# An antibody Fv against a helical face of an ESAT-6-like protein

The binder covered a helical surface of an ESAT-6-like protein from Clostridium, where many acidic side chains lay among a few basic ones and small nonpolar patches. Every structure here was a prediction, and each verdict on binding came from scoring those models, not from measurement.

Target: MDFSVDPCKLREAEALYKESIDTLEDARIAINNSLKELREESWEGKTKDRFFDVVYLDWDKGLGEHIKKIEFLRCILSKVADKMETIESQGEAFGDRL

Starting Fv: VH: QVQLVQSGAEVKKPGSSVKVSCKASGGSSINLSISWVRQAPGQGLEWMGRINLILNVVNYAQKFQGRVTITADKSTSTAYMELSSLRSEDTAVYYCARRDNDSPLLRGVLAYWGQGTLVTVSS VL: DIQMTQSPSSVSASVGDRVTITCRASQGITQFLAWYQQTPGKAPKLLIYAASSLQSGVPSRFSGSGSGTDFTLTISSLQPEDFATYYCQQNDRYPLTFGPGTKVDIK

The two are predicted to dock like this:
């Protein structure tokens, strides 16, 4: 079985996850900013309270949990890349002794 | 060819504000992020903040929080940095800069720089 | 915030010398480090990204190494156009932060 993993490709994948996290954090902020404006409008009542105290908070918590999962995957990619770089270095050192 | 062209030098009095523009041209029309960096005479580089041009979301360095406002106009591909309550220590060259979009490894790497805008704060 | 330091703050060198500049991050940033060159009166120029990757158009006498917290920029044979100030910058997380710079002067 020919199994080839390029550590540079793993680092690119790690960087892509970092970009994805940035995008989701920015989207989270953009939505919060839009909702702050809506919250300050002069509409009142139970529907506004339920949206801001329940629905929005649940959504924001859920998005935060997804971002944490993406960060966890990024961390795994980082550790795999570290191990592959180490294996590659050890293989080169062994080859030099031959 | 990405170009970042900034507005001209300004002389300002203490207590006033300055607004510097940065127009992107050439290359892809999608600029995901523009950063602002300043450099006082004889000093190092200092990142002030960035704007996501798609989502119009800003992040500021804590030192500048409350005094700097970064905005953008998507239709003209222009970002703006406004610094208020100017003091003499705000005398600096202000740069806009952005990444190259060719690789995720260039995330947060400032590949393209404007020519700089000198802002002088004196009475 | 990640604080960046550089050493030395300045170095005097002659054309042809090997110059080594170090950069240290206050926290691990893996390989997310860039190096910039700045000549007086000009905007900074990107030299190296991802700790060791040479930007297009940058001469091969420039090289970078390091990972984690300790990084090195090396100029293998200094040329007249290399007299400048060099900055490291981490791009692992926001806010982006720069080192204080290392000035390379003619001896």
């Amino acid at each position: 079985m020919d199994f080839s993993v390029d550590p540079c490709k793993l680092r690119e994948a790690e960087a892509l996850y970092k970009e994805s996290i940035d995008t989701l954090e920015d989207a989270r902020i953009a939505i919060n900013n839009s909702l702050k404006e809506l919250r300050e409008e002069s509409w009142e009542g139970k529907t506004k309270d339920r949206f801001f105290d329940v629905v929005y908070l649940d959504w924001d918590k859920g998005l935060g949990e997804h971002i944490k999962k993406i960060e966890f995957l990024r961390c795994i990619l980082s550790k795999v890349a570290d191990k592959m770089e180490t294996i590659e270095s050890q293989g080169e050192a062994f080859g030099d002794r031959l | 060819q990405v170009q970042l062209v900034q507005s001209g030098a300004e002389v300002k009095k203490p207590g006033s504000s300055v607004k510097v523009s940065c127009k992107a041209s050439g290359g892809s029309s999608i600029n995901l992020s523009i950063s602002w960096v300043r450099q006082a005479p004889g000093q190092g580089l200092e990142w002030m903040g960035r704007i996501n041009l798609i989502l119009n979301v800003v992040n500021y360095a804590q030192k500048f929080q409350g005094r700097v406002t970064i905005t953008a106009d998507k239709s003209t591909s222009t970002a703006y940095m406004e610094l208020s309550s100017l003091r003499s220590e705000d005398t600096a060259v202000y740069y806009c800069a952005r990444r190259d979009n060719d690789s995720p490894l260039l995330r947060g790497v400032l590949a393209y720089w404007g020519q700089g805008t000198l802002v002088t704060v004196s009475s | 915030d990640i604080q960046m330091t550089q050493s030395p703050s300045s170095v005097s060198a002659s054309v042809g010398d090997r110059v080594t500049i170090t950069c240290r991050a206050s926290q691990g940033i893996t390989q997310f480090l860039a190096w910039y060159q700045q000549t007086p009166g000009k905007a900074p120029k990107l030299l190296i990204y991802a700790a060791s990757s040479l930007q297009s158009g940058v001469p091969s006498r420039f090289s970078g190494s390091g990972s984690g917290t300790d990084f090195t920029l090396t100029i293998s044979s200094l040329q007249p156009e290399d007299f400048a100030t060099y900055y490291c910058q981490q791009n692992d997380r926001y806010p982006l932060t720069f080192g204080p710079g290392t000035k390379v002067d003619i001896k």

Numbering runs sequentially along each chain, and binder residues are marked heavy or light. Each round was built on, and compared with, the baseline, meaning the best design so far.

## The light chain and the edges of the site

Round 1 made light F32→W/D92→Q. Light F32 had rested against target E14, A15 and K18, while light D92 held K18 by a salt bridge and a backbone hydrogen bond. The result was a large predicted loss. No reliable complex emerged, so crowding by tryptophan was only one possible cause.

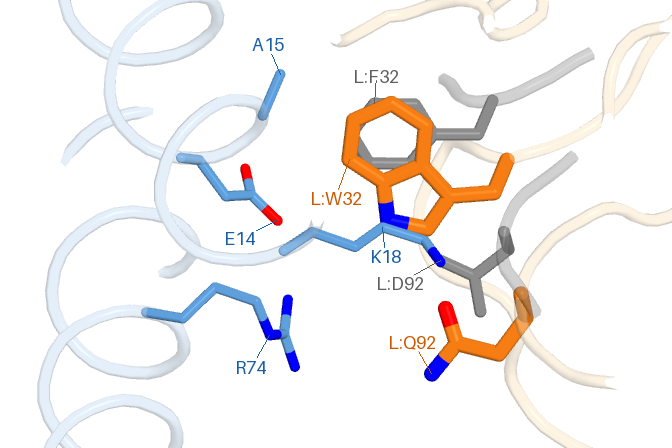
Light F32→W/D92→Q near target E14, A15, K18 and R74, with old side chains gray, new ones orange and target residues blue. The close-ups each come from a single predicted structure, whose polar contacts are dashed; some don't hold up in repeat predictions, and the text doesn't count them.

Round 2 combined heavy R99→H with light Q31→E. The arginine had formed a salt bridge with target E19, and the glutamine had lain against target R11. Predicted affinity fell sharply, and the binder's placement became uncertain. Histidine, shorter and mostly neutral, may have failed to hold E19, while glutamate brought negative charge near target E14.

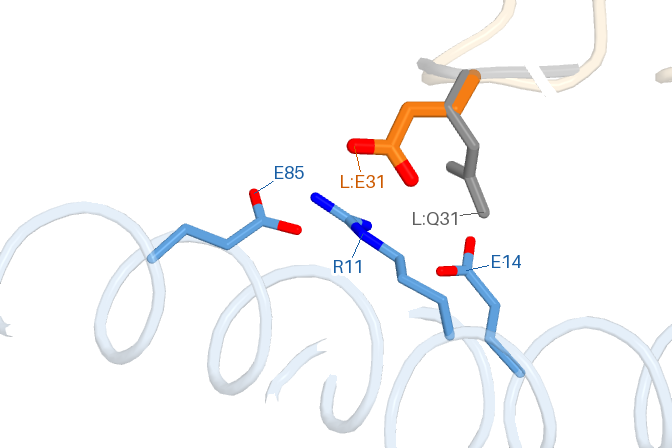
Light Q31→E, laid onto the earlier design's pose, with target R11, E14 and E85.

Round 3 paired heavy N52→T, at a hydrogen bond to target D26, with light T30→S, where threonine had only grazed target E14 and S78. Predicted binding improved, and both substitutions entered the baseline. Heavy T52 hardly reached D26, but light S30 hydrogen-bonded to target R11, E14 and S78, and light Q31 gained a hydrogen bond to E14. Shedding a methyl group plausibly let the hydroxyl settle among these polar partners, though neither substitution was tested alone.

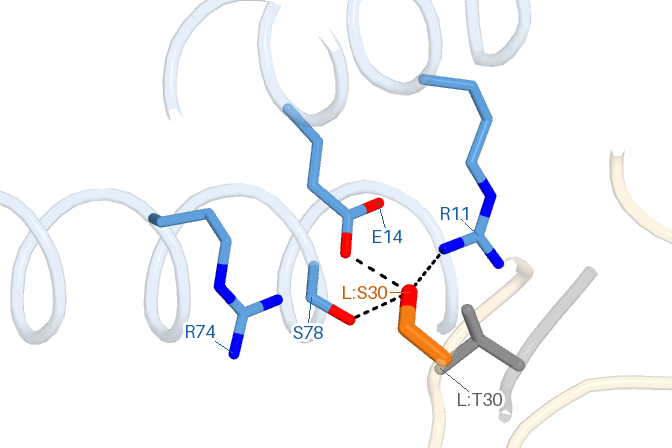
Light T30→S with target R11, E14, R74 and S78.

## The heavy chain along the acidic stretch

In round 4, heavy R99→L replaced the salt-bridge partner of target E19, and light Y94→F altered a residue that had brushed target D22. Predicted affinity fell. Neither new side chain kept a steady contact, and heavy P104 left target A15 and L16, although heavy R107 gained a salt bridge to target D26. Losing the charge pair may have loosened the heavy CDR-H3 loop.

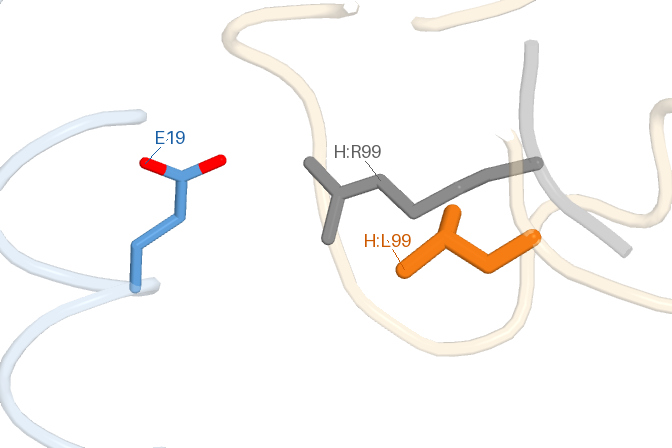
Heavy R99→L with target E19.

Round 5 tried heavy V57→H with light Y94→L. Valine had covered target D26, I29 and A30, whereas the tyrosine had scarcely met D22. This was expected to hurt binding. Histidine kept D26 and I29 but lost A30, and leucine found no lasting partner. A compact aliphatic group probably suited the I29 and A30 patch better than a polar ring.

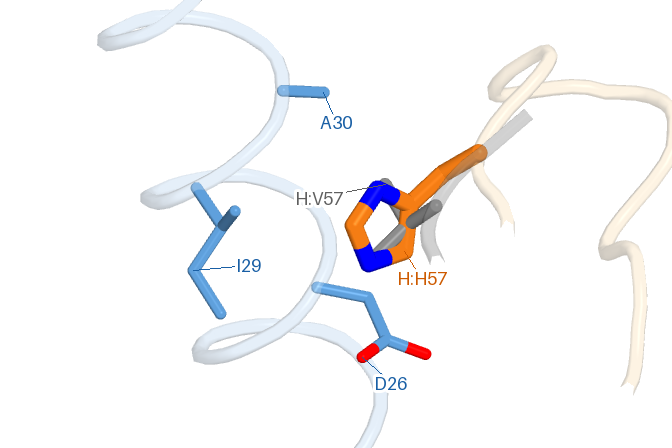
Heavy V57→H with target D26, I29 and A30.

Round 6 made heavy R50→S/R107→W. Heavy R50 had paired with target D26; heavy R107 had paired with target D22 and lain along E19 and the like-charged K18. A large predicted loss followed, with no dependable pose. Removing both positive charges from opposite an acidic stretch was a likely cause.

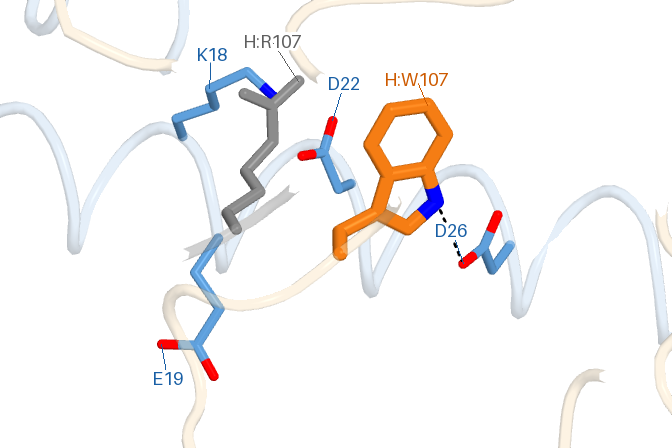
Heavy R107→W with target K18, E19, D22 and D26.

Round 7 joined heavy P104→K/R107→K to light S30→Q. Proline had sat on target A15 and L16, arginine had bridged to D22, and serine had bonded to R11, E14 and S78. Predicted binding was greatly reduced. Heavy K104 made no stable contact, heavy K107 paired with target D26 instead, and light Q30 bonded to target R74 and S78. Light D92 also lost its salt bridge. Keeping a positive charge at heavy 107 had not preserved the contacts, and the longer side chains at the other positions may have fitted poorly.

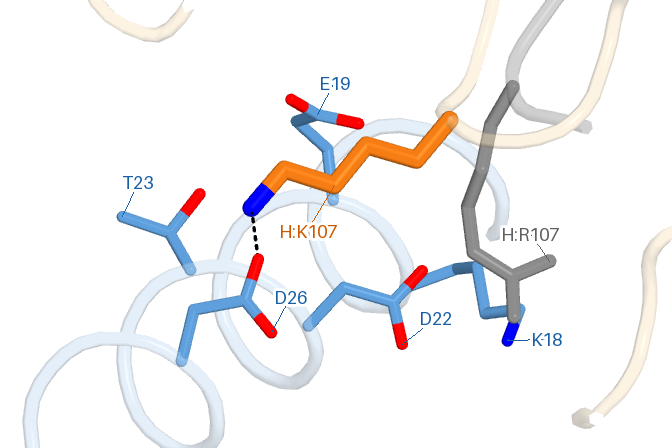
Heavy R107→K with target K18, E19, D22, T23 and D26.

Round 8 tested heavy L55→M/R107→Y, where leucine had leaned on target D26 and arginine had paired with D22. Predicted affinity dropped. Methionine added contact with target A30, and tyrosine lay against E19 and D22 without a polar bond. Light S30 lost its bond to target R11, and light D92 its salt bridge. Packing alone perhaps served the D22 carboxylate poorly.

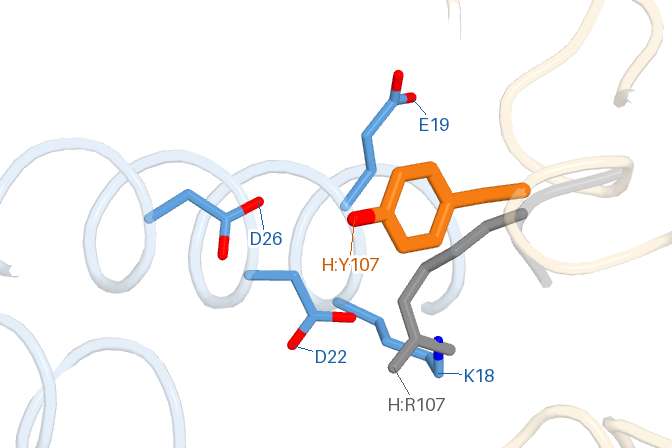
Heavy R107→Y with target K18, E19, D22 and D26.

Round 9 made heavy R50→H/V57→L/S103→K. The old residues had, respectively, bridged to target D26, covered D26, I29 and A30, and skimmed E19. Predicted affinity fell steeply, and the complex could not be placed with confidence. Losing the D26 charge pair was a plausible reason, though the other substitutions may have contributed.

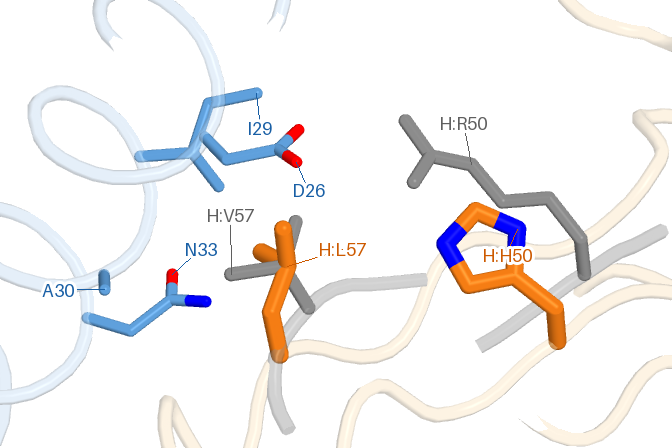
Heavy V57→L/R50→H with target D26, I29, A30 and N33.

## Both chains around the central helix

Round 10 coupled heavy V57→R, at the target I29 and A30 patch, with light D92→Q, at the salt bridge to target K18. The pair was expected to hurt binding badly and gave no trustworthy pose. A long, charged arginine may have suited that nonpolar patch poorly, while glutamine lacked the charge to pair with K18.

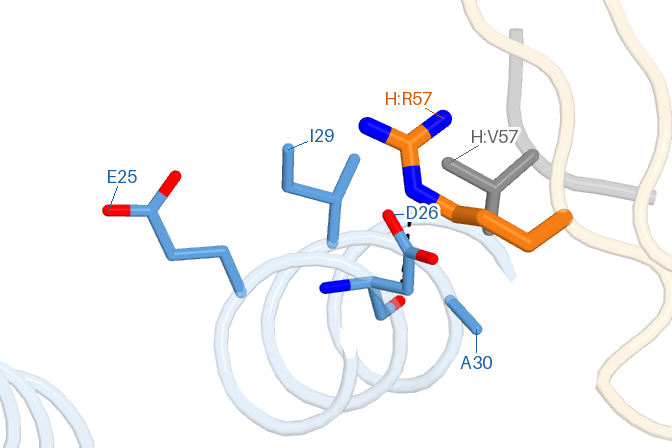
Heavy V57→R with target E25, D26, I29 and A30.

In round 11, heavy R50→Y replaced the charged partner of target D26, and light F32→W enlarged the ring lying on target E14, A15 and K18. The predicted loss was large, again without a settled complex. Every round altering either position had fared similarly, suggesting that the charge, the ring size or both mattered.

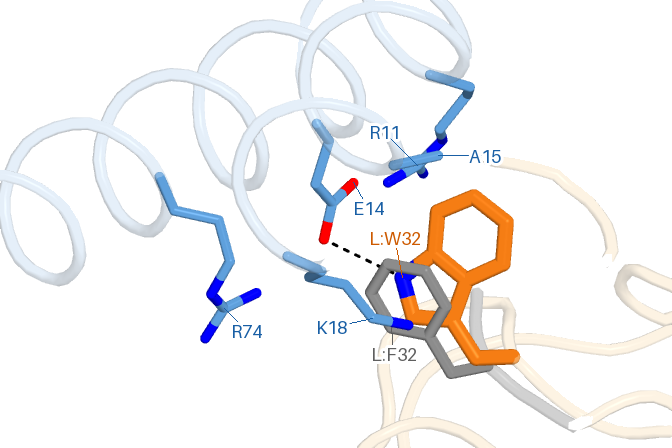
Light F32→W with target R11, E14, A15, K18 and R74.

Round 12 made heavy T52→N/P104→S/R107→N. Threonine had been marginal at target D26, proline had covered A15 and L16, and arginine had paired with D22. Predicted binding was essentially unchanged, so the baseline stayed. Heavy N52, S104 and N107 hydrogen-bonded to target D26, E19 and D22, respectively, and S104 still touched A15. These bonds may have offset the loss of the salt bridges at heavy 107 and light 92 and of the light S30 bond to target R11.

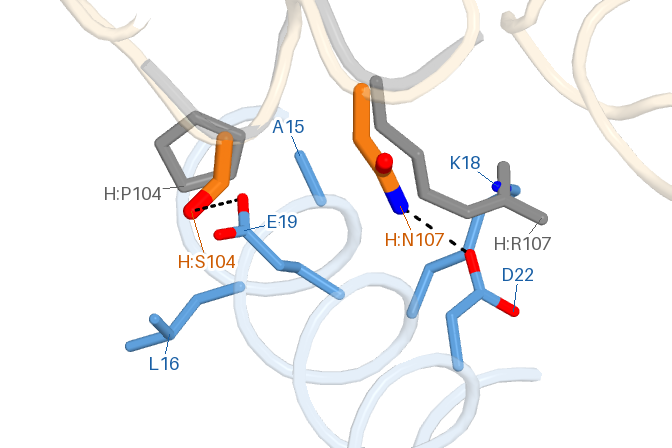
Heavy R107→N/P104→S with target A15, L16, K18, E19 and D22.

Round 13 introduced heavy L55→N/R99→A/R107→T, replacing packing on target D26 and the salt bridges to E19 and D22. Predicted binding was much reduced, leaving no credible pose. Alanine could not pair with E19, and threonine may have been too short to bond with D22.

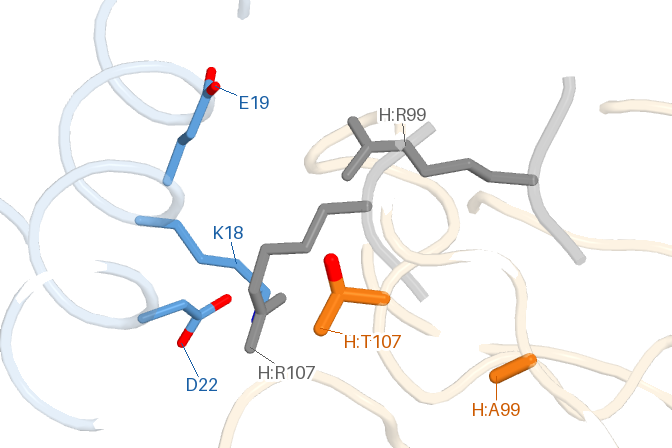
Heavy R107→T/R99→A with target K18, E19 and D22.

## The light-chain loops near target K18

Round 14 combined heavy D102→Y, which replaced a glancing contact with target E19, and light Q31→H/F32→K. Light Q31 had bonded to target E14 and the R11 backbone, and light F32 had covered E14, A15 and K18. Predicted affinity plunged, and no pose was reliable. Lysine removed an aromatic surface and put positive charge near K18, either of which could have hurt.

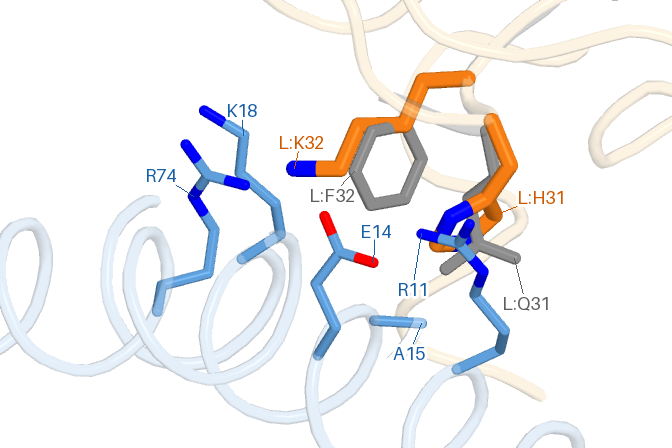
Light F32→K/Q31→H, laid onto the earlier design's pose, with target R11, E14, A15, K18 and R74.

Round 15 made light N91→G/D92→Y. Asparagine had made no steady target contact, while aspartate had held target K18 through its charge and backbone. This brought a predicted gain, and both substitutions were carried forward. Tyrosine kept the backbone bond, lay against target K18 and R74, and hydrogen-bonded to R74, although light S30 lost its bond to R11. An aromatic ring can pack along long basic side chains, which may explain why it compensated for the lost charge when glutamine apparently had not. Glycine made no steady contact but might have eased the loop's fit.

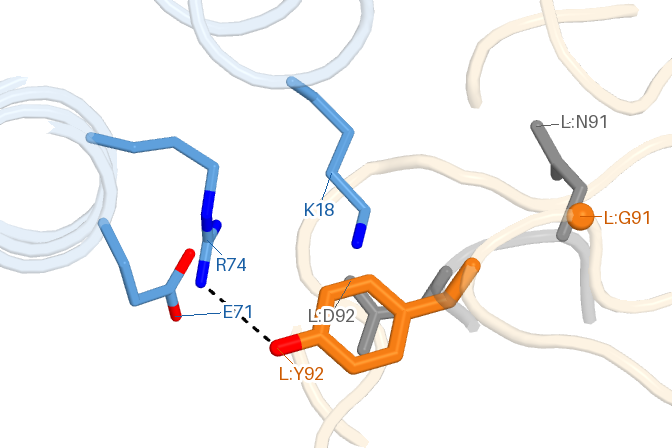
Light D92→Y/N91→G with target K18, E71 and R74.

Round 16 joined heavy T52→N/R107→N to light Y92→F. Threonine had grazed target D26, arginine had bridged to D22 while lying near K18, and tyrosine had packed on and bonded to K18 and R74. Predicted affinity rose, and all three were kept. The asparagines hydrogen-bonded to target D26 and D22. Phenylalanine retained the packing, and light G91 now supplied the backbone bond to K18. The tyrosine hydroxyl thus seemed dispensable, and neutral heavy N107 plausibly relieved repulsion from K18, but the credit could not be divided.

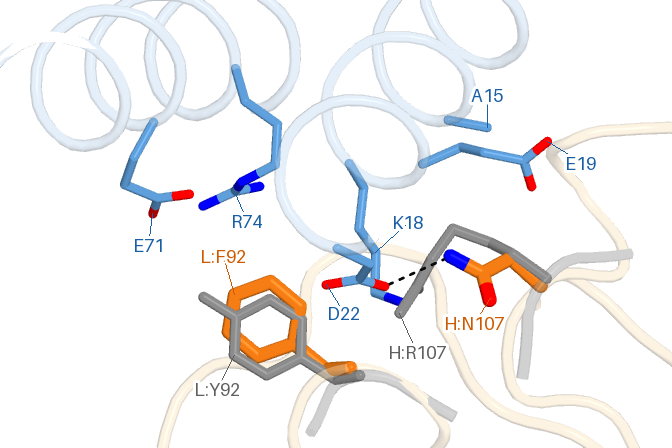
Heavy R107→N and light Y92→F with target A15, K18, E19, D22, E71 and R74.

## The whole interface

The round 16 design was the best overall, a large predicted gain over the start, with an interface modelled at moderate confidence. It carried heavy R107→N and light T30→S/N91→G/D92→F, with heavy N52 restored.

Final Fv: VH: QVQLVQSGAEVKKPGSSVKVSCKASGGSSINLSISWVRQAPGQGLEWMGRINLILNVVNYAQKFQGRVTITADKSTSTAYMELSSLRSEDTAVYYCARRDNDSPLLNGVLAYWGQGTLVTVSS VL: DIQMTQSPSSVSASVGDRVTITCRASQGISQFLAWYQQTPGKAPKLLIYAASSLQSGVPSRFSGSGSGTDFTLTISSLQPEDFATYYCQQGFRYPLTFGPGTKVDIK

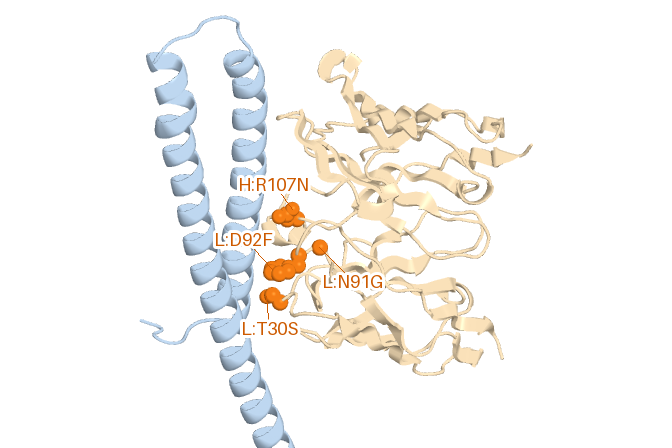
The final complex, with the target pale blue, the binder pale orange and side chains differing from the start as orange spheres.

Although substitutions were always tested in groups, the predictions favored a consistent pattern. Arginines at heavy 50 and 99 paired with target D26 and E19, and asparagines at heavy 52 and 107 bonded to D26 and D22. Compact nonpolar residues suited heavy 57, over target I29 and A30, and heavy 104, over A15 and L16, where serine also appeared tolerable. On the light chain, the models favored serine at 30 and glutamine at 31 near target E14, phenylalanine at 32 over A15, and an aromatic ring at 92 against K18 and R74, beside glycine at 91. They argued against replacing heavy R50, heavy R99 or light F32, enlarging heavy V57, or putting a bulky ring at heavy 107.